Designing a nanobody against a YbgC/YbaW family protein

The chemical problem at this site was to cover small nonpolar patches while accommodating exposed backbone groups and side chains of both charges. The site lay on helices and loops of the target, a YbgC/YbaW family acyl-CoA thioesterase from Planctomycetota. All structures and binding effects here were computed, not measured.

Target sequence: MTVAKHETSVRVRYAETDRMGIVYHGNYFQYFEIGRTEAMRSLGATYRALEERGFALAVVECAANFRAAAKYDDELRIVTIPAPAGRVRLRFDYEIWRGEKLLCEGFTVLACLREGKPVELPPEIRAMIGTA

Starting nanobody: QVQLQESGGGLVQAGGSLRLSCAASGSSSRINLMGWYRQAPGKEREFVAAILSNGRTGYADSVKGRFTISRDNAKNTVYLQMNSLKPEDTAVYYCAVTLANDAGTEYWGQGTQVTVSS

Structure prediction before any mutation:
Amino acid sequence: MTVAKHETSVRVRYAETDRMGIVYHGNYFQYFEIGRTEAMRSLGATYRALEERGFALAVVECAANFRAAAKYDDELRIVTIPAPAGRVRLRFDYEIWRGEKLLCEGFTVLACLREGKPVELPPEIRAMIGTA
Amino acid sequence: QVQLQESGGGLVQAGGSLRLSCAASGSSSRINLMGWYRQAPGKEREFVAAILSNGRTGYADSVKGRFTISRDNAKNTVYLQMNSLKPEDTAVYYCAVTLANDAGTEYWGQGTQVTVSS
């Protein structure tokens, strides 16, 4: 199993925090989406290109462990690792760092759909996750 | 218009090797995805292997460890090295590509016959 690893950075915005300036836990799934989208772009399998070919990726499972709080104006590194999760599914693992501190880790599992029905992962996704 | 020219098919005994080539021409934009598919008589076309412009590859489970896909970006050519061939690998092999600027359009070759005898 070949593991690709992608990093991107985001700056925490005020709208992402509660009144104490701490990122609301639900917003971490938006950070996961940013990481996933940029990982796919970097690896040559953009969401836009898949949709042009008639495919959609739908999240069917997700989870997060929150280890430490992020605050307004923190610079976060989102580490995203794609992996296979079967014939019609793929998994992304995420880590969110501030400097050397791990703030959050989690995953999403997505199903590949065409016309609303699960289908085998298309070739660009198979290449992206490096199943060789 | 993108034209694809496959070559390298033929008859080989089980355990043997073949190398398929597919050269793409006529493209004004970058080719992102290049791949091989196959179709045996009476069966649906199935994925064999794919390679992205960044060199990442993916394989069908049935060919992992026996087949190797590669590409020469300067020549817009994709190769499929097929080793340890089995009679079950007998099929017409098709080359397919998509462009970086329009992934919704797939270009397909005419196919090349691979026959593996026992």
């Amino acid at each position: 199993m070949t593991v690709a690893k992608h990093e991107t950075s985001v700056r925490v915005r005020y709208a992402e925090t509660d009144r104490m300036g701490i990122v609301y836990h639900g917003n971490y799934f938006q950070y996961f989406e940013i990481g996933r989208t940029e990982a796919m772009r970097s690896l040559g399998a953009t969401y836009r290109a898949l949709e042009e070919r008639g495919f959609a990726l739908a999240v069917v499972e997700c989870a997060a462990n929150f280890r430490a709080a992020a605050k307004y104006d923190d610079e976060l590194r989102i580490v995203t690792i794609p992996a296979p999760a079967g014939r019609v599914r793929l998994r992304f693992d995420y880590e969110i760092w501030r400097g050397e501190k791990l703030l959050c880790e989690g995953f999403t599992v997505l199903a590949c759909l065409r016309e609303g029905k699960p289908v085998e992962l298309p070739p660009e996704i198979r290449a992206m996750i490096g199943t060789a | 218009q993108v034209q694809l020219q496959e070559s390298g098919g033929g008859l080989v005994q089980a355990g043997g090797s073949l190398r398929l080539s597919c050269a793409a021409s006529g493209s004004s934009s970058r080719i992102n995805l290049m791949g091989w598919y196959r179709q045996a008589p009476g069966k649906e076309r199935e994925f064999v292997a794919a390679i992205l412009s960044n060199g990442r590859t993916g394989y069908a489970d049935s060919v992992k460890g026996r087949f190797t896909i590669s590409r020469d970006n300067a020549k817009n050519t994709v190769y499929l090295q097929m080793n340890s061939l089995k009679p079950e690998d007998t099929a017409v092999y098709y080359c397919a590509v998509t462009l970086a600027n329009d992934a919704g359009t797939e270009y397909w070759g005419q196919g090349t016959q691979v026959t593996v005898s026992s």

Numbering is sequential along each chain, with no antibody scheme. Each step mutated the best nanobody so far, called the template.

Step 1 changed N to Y at position 32 in CDR1, where asparagine hydrogen-bonded to the backbone of target G44. The variant looked like a better binder in prediction and became the template. Tyrosine lay against target A49, suggesting that its broad ring was worth more than the lost bond.

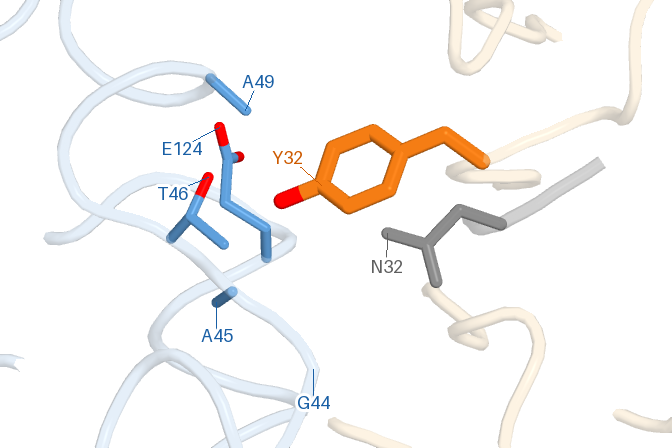
N (gray) to Y (orange) at position 32, with target G44, A49 and E124 in blue. These views use one predicted model apiece and draw its polar contacts as dashes; a bond that most other predictions lack is treated as absent in the text.

Step 2 changed Y to L at position 32 and R to K at position 56. Tyrosine touched target A49; the CDR2 arginine touched target L43 and M128 and bonded to the M128 and G130 backbone. The variant was predicted to engage far less strongly. No reliable pose emerged, and neither mutation could be blamed alone.

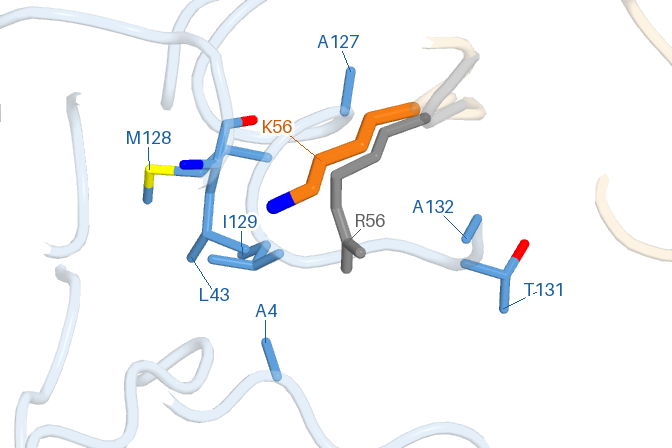
R to K at position 56, overlaid on the template's pose near target L43 and M128.

Step 3 changed G to I at position 58, where glycine grazed target R126 and A127. Predicted binding got much worse. The complex could not be modelled confidently, perhaps because a branched side chain crowded that helix.

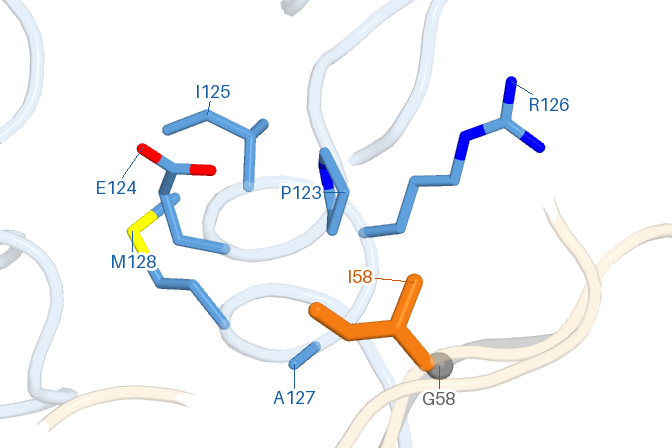
G to I at position 58, overlaid on the template's pose near target R126 and A127.

Step 4 changed N to I at position 54, Y to E at position 59 and A to D at position 103. Asparagine bonded to the target's L43 backbone, tyrosine brushed R126, and alanine touched A49 and R53 while its backbone bonded to E52. These mutations greatly weakened the computed association. No convincing pose remained; a lost bond and an acid near target E52 were possible causes.

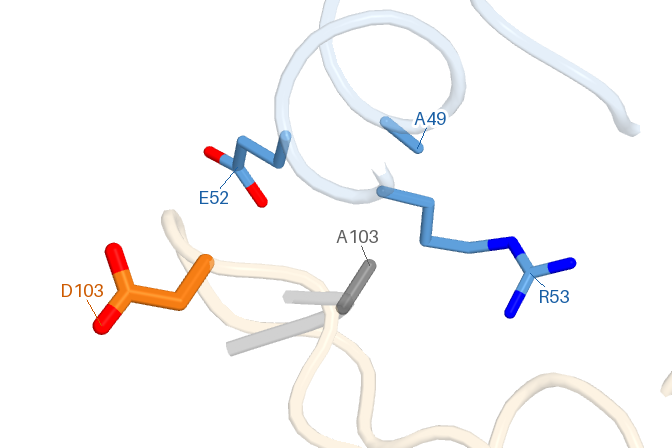
A to D at position 103, overlaid on the template's pose near target A49, E52 and R53.

Step 5 changed Y to H at position 59, T to V at position 98 and A to L at position 103. Tyrosine and threonine grazed target R126 and R53, respectively; alanine met target A49, E52 and R53. The variant was predicted to bind better, and all three mutations were kept. Histidine made no lasting contact, valine pressed against target R53, and leucine covered target A49, E52 and R53. Added nonpolar contact from CDR3 probably helped.

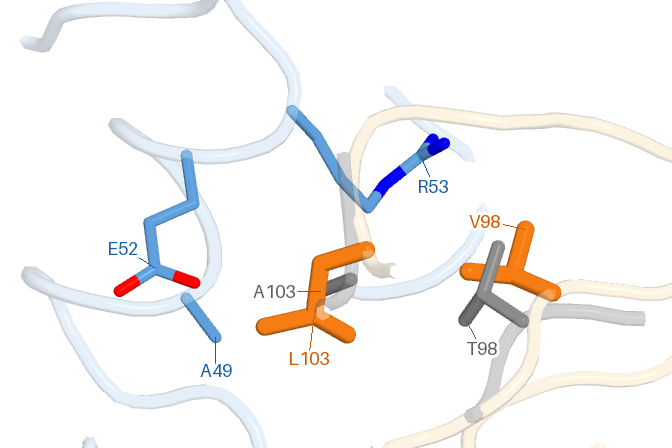
A to L at position 103 and T to V at position 98, with target A49, E52 and R53.

Step 6 changed L to I at position 33, N to R at position 54 and L to V at position 103. On the target, the first leucine touched P123 and E124, asparagine bonded to L43, and the second leucine covered A49, E52 and R53. The variant was a weaker predicted binder. Isoleucine added target R53, but arginine lost the backbone bond and valine lost target A49, plausibly outweighing that gain.

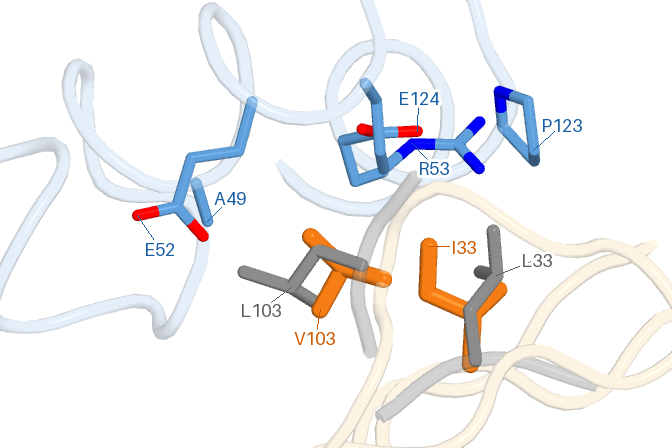
L to V at position 103 and L to I at position 33, with target R53 and P123.

Step 7 changed S to D at position 28, which had no stable target contact. The modelled variant looked neither better nor worse and was not kept. Aspartate also stayed off the interface, probably explaining the tie.

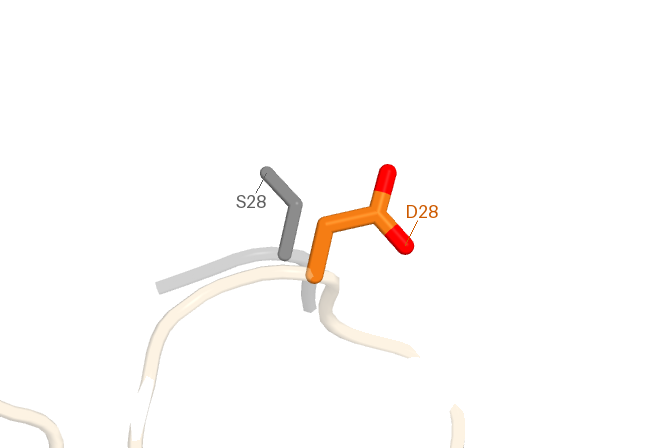
S to D at position 28, with no target residue nearby.

Step 8 changed Y to N at position 32, A to E at position 100 and E to Y at position 106. Tyrosine touched target A49, R53 and E124, alanine had no regular partner, and glutamate formed a salt bridge with target R53. Predicted engagement was far weaker. In a shifted pose, asparagine only grazed target G44, the new glutamate stayed free, and the new tyrosine met target R53 and E124. Losing the ring at 32 or the salt bridge probably hurt.

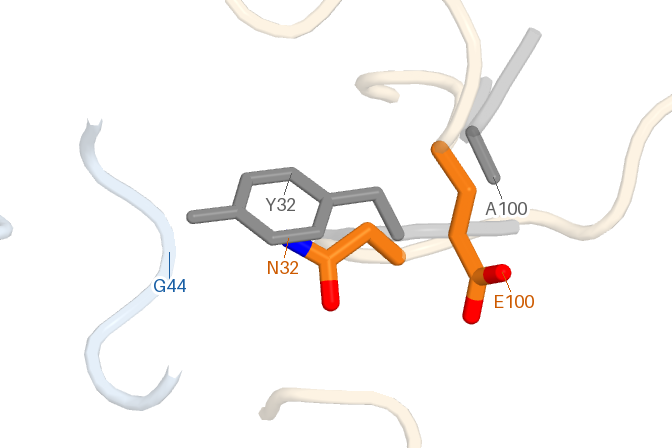
Y to N at position 32 and A to E at position 100, with target G44 and the template overlaid on the variant's pose.

Step 9 changed R to L at position 56, V to E at position 98 and L to D at position 103. Arginine held target L43, M128 and G130; valine touched target R53, and leucine A49, E52 and R53. Computed binding got much worse. No dependable pose emerged, possibly because leucine's side chain cannot donate hydrogen bonds and the acids sat near target E52.

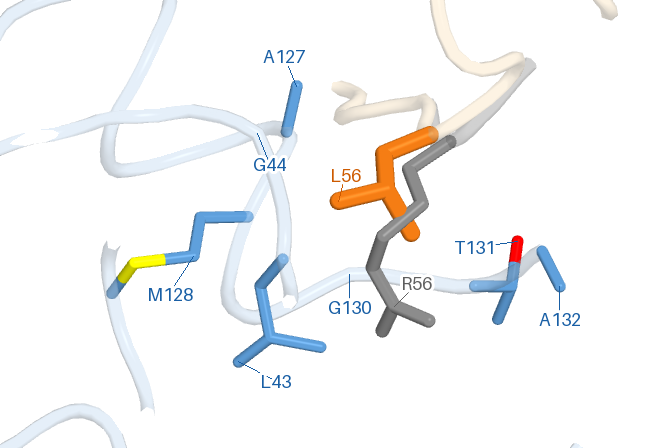
R to L at position 56, overlaid on the template's pose near target M128 and G130.

Step 10 changed T to A at position 57 and A to E at position 100. Threonine bonded to the target's T131 backbone through both backbone and side chain; alanine had no lasting contact. The pair strengthened the predicted association and entered the template. Binder A57 kept only the backbone bond and E100 found no steady partner, so the contacts did not explain the gain.

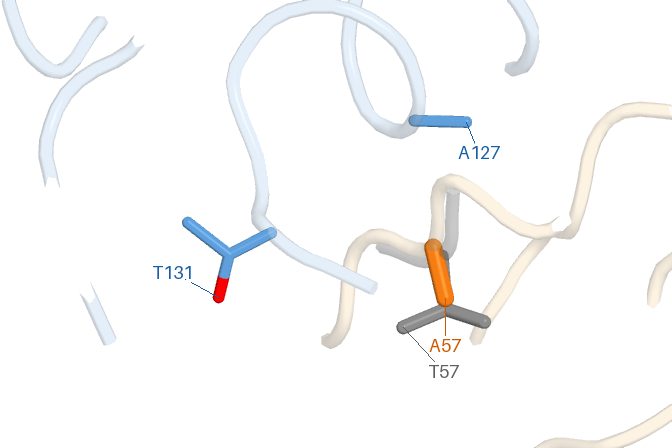
T to A at position 57, with target A127 and T131.

Step 11 changed Y to R at position 32 and R to Y at position 56. Tyrosine touched target A49 and E124; arginine touched target L43 and bonded to M128 and G130. The variant was expected to bind far worse. Binder R32 bonded to the target's G44 backbone, while binder Y56 lay against target L43 and T131. These apparently could not replace the former packing and bonds.

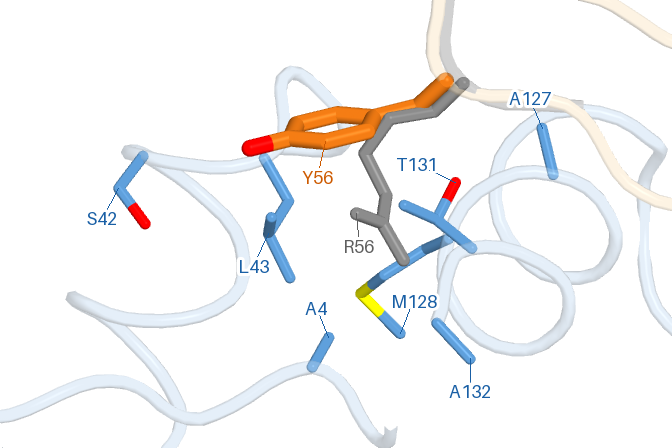
R to Y at position 56, with target L43, M128 and T131.

Step 12 changed I to P at position 51, where isoleucine only brushed target A127. The variant was a far weaker predicted binder. Proline made no stable contact, and its neighbours lost packing as the pose moved, suggesting a distorted strand.

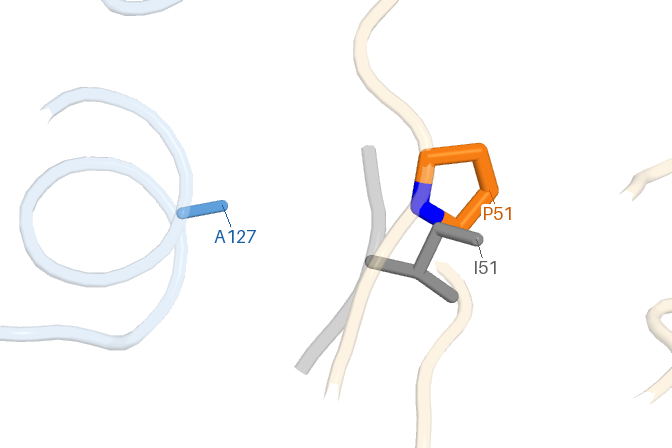
I to P at position 51, with target A127.

Step 13 changed L to P at position 52 and G to L at position 58. Leucine rested on target G44, E124 and A127; glycine grazed target R126 and A127. In prediction, the variant looked like a much worse binder. No credible pose was found, perhaps through backbone strain, crowding or both.

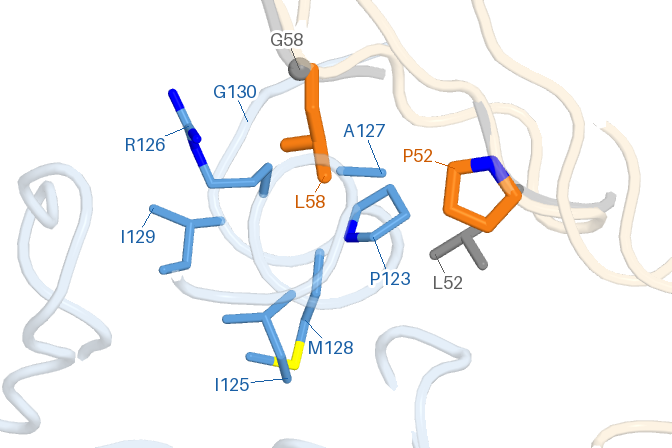
L to P at position 52 and G to L at position 58, overlaid on the template's pose near target R126 and A127.

Step 14 changed L to S at position 52 and A to V at position 57. Leucine touched target G44, E124 and A127; alanine's backbone bonded to target T131. The modelled variant engaged far less strongly. Serine lost contact, valine only skimmed the target, and the bonds to target T131 and L43 disappeared. CDR2 had probably loosened.

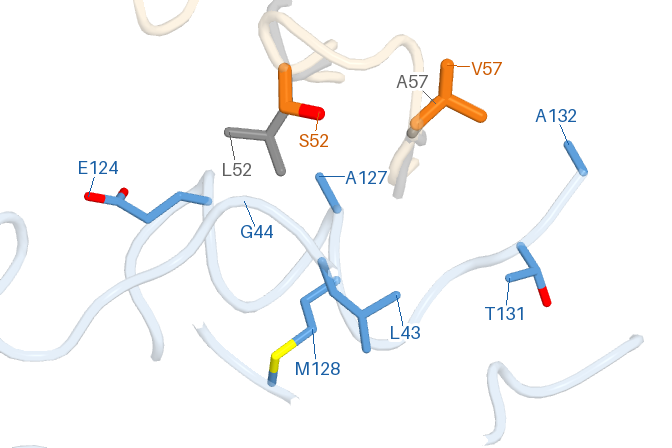
L to S at position 52 and A to V at position 57, with target G44, A127 and T131.

Step 15 changed L to V at position 33, A to L at position 50 and G to L at position 58. On the target, leucine touched P123 and E124, alanine touched P123, and glycine grazed R126 and A127. Predicted binding got far worse. Both new leucines met target P123, but the pose moved and valine lost contact, suggesting that added bulk displaced the binder.

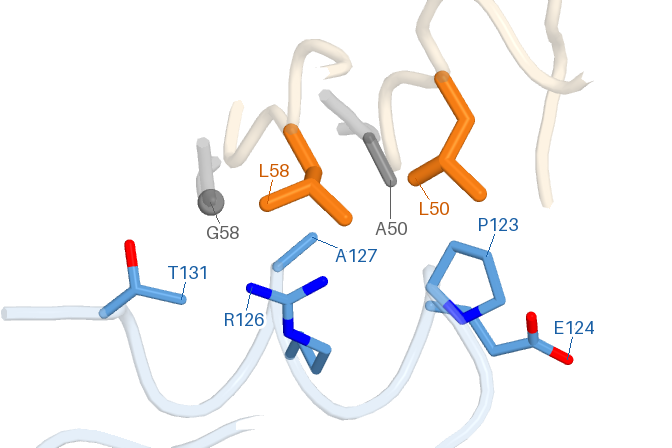
G to L at position 58 and A to L at position 50, with target P123 and R126.

Step 16 changed G to Y at position 55 and V to P at position 98. Glycine brushed target A132, and valine rested on target R53. The pair sharply weakened the computed association. No trustworthy pose resulted; either mutation might have disturbed the backbone's shape.

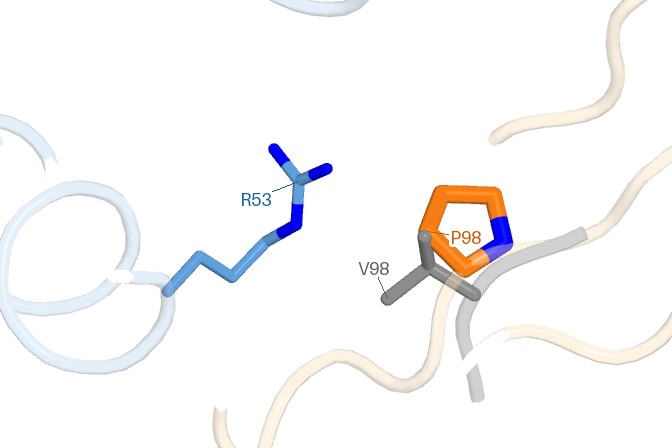
V to P at position 98, with target R53.

Step 17 changed G to N at position 104, where glycine grazed target E52. The variant was predicted to bind about the same and was not kept. Asparagine only brushed target E52 and R53, apparently too lightly to matter.

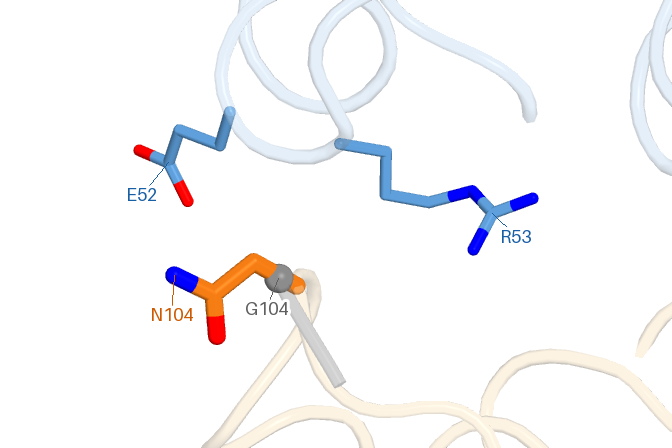
G to N at position 104, with target E52 and R53.

Step 18 changed R to K at position 56 and G to P at position 58. Arginine held target L43, M128 and G130; glycine skimmed target R126 and A127. Predicted binding was essentially no different, and the template stayed. Lysine touched target A127 and proline met target P123, R126 and A127 in a shifted pose, where new contacts perhaps offset arginine's lost bonds.

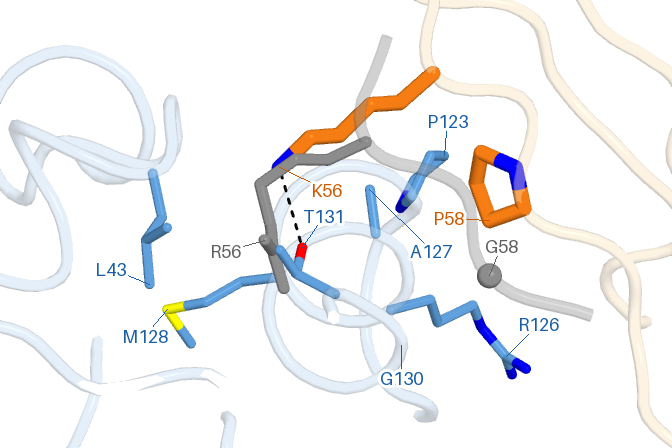
R to K at position 56 and G to P at position 58, with target P123, R126 and A127.

The best design came from step 10 and carried Y32, A57, H59, V98, E100 and L103. It was predicted to bind far better than the start, with moderate confidence in its interface.

Final sequence: QVQLQESGGGLVQAGGSLRLSCAASGSSSRIYLMGWYRQAPGKEREFVAAILSNGRAGHADSVKGRFTISRDNAKNTVYLQMNSLKPEDTAVYYCAVVLENDLGTEYWGQGTQVTVSS

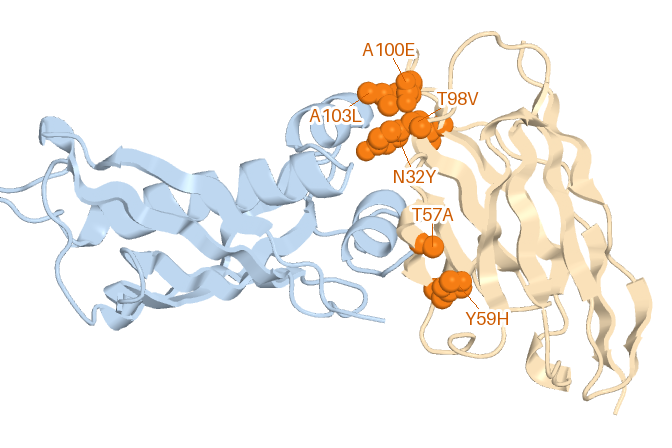
The final complex, with the target pale blue, the binder pale orange and mutated side chains as orange spheres.

The predictions favored an aromatic residue at binder position 32, against target A49 and E124, and nonpolar L33, F47, A50 and L52 along the helix bearing target P123. In CDR3 they favored aliphatic V98 and L103 around target R53, with acidic E106 supplying its salt bridge. In CDR2 they favored hydrogen bonds to the target's backbone from the N54 and R56 side chains and the A57 backbone.

They disfavored proline at binder position 51 and isoleucine or leucine at 58, although proline at 58 was tolerated alongside lysine at 56. Acids at 98 or 103, and losing the ring at 32 or the leucine at 52, also accompanied poorer predicted binding, but only combinations were tried, so their individual costs remained uncertain.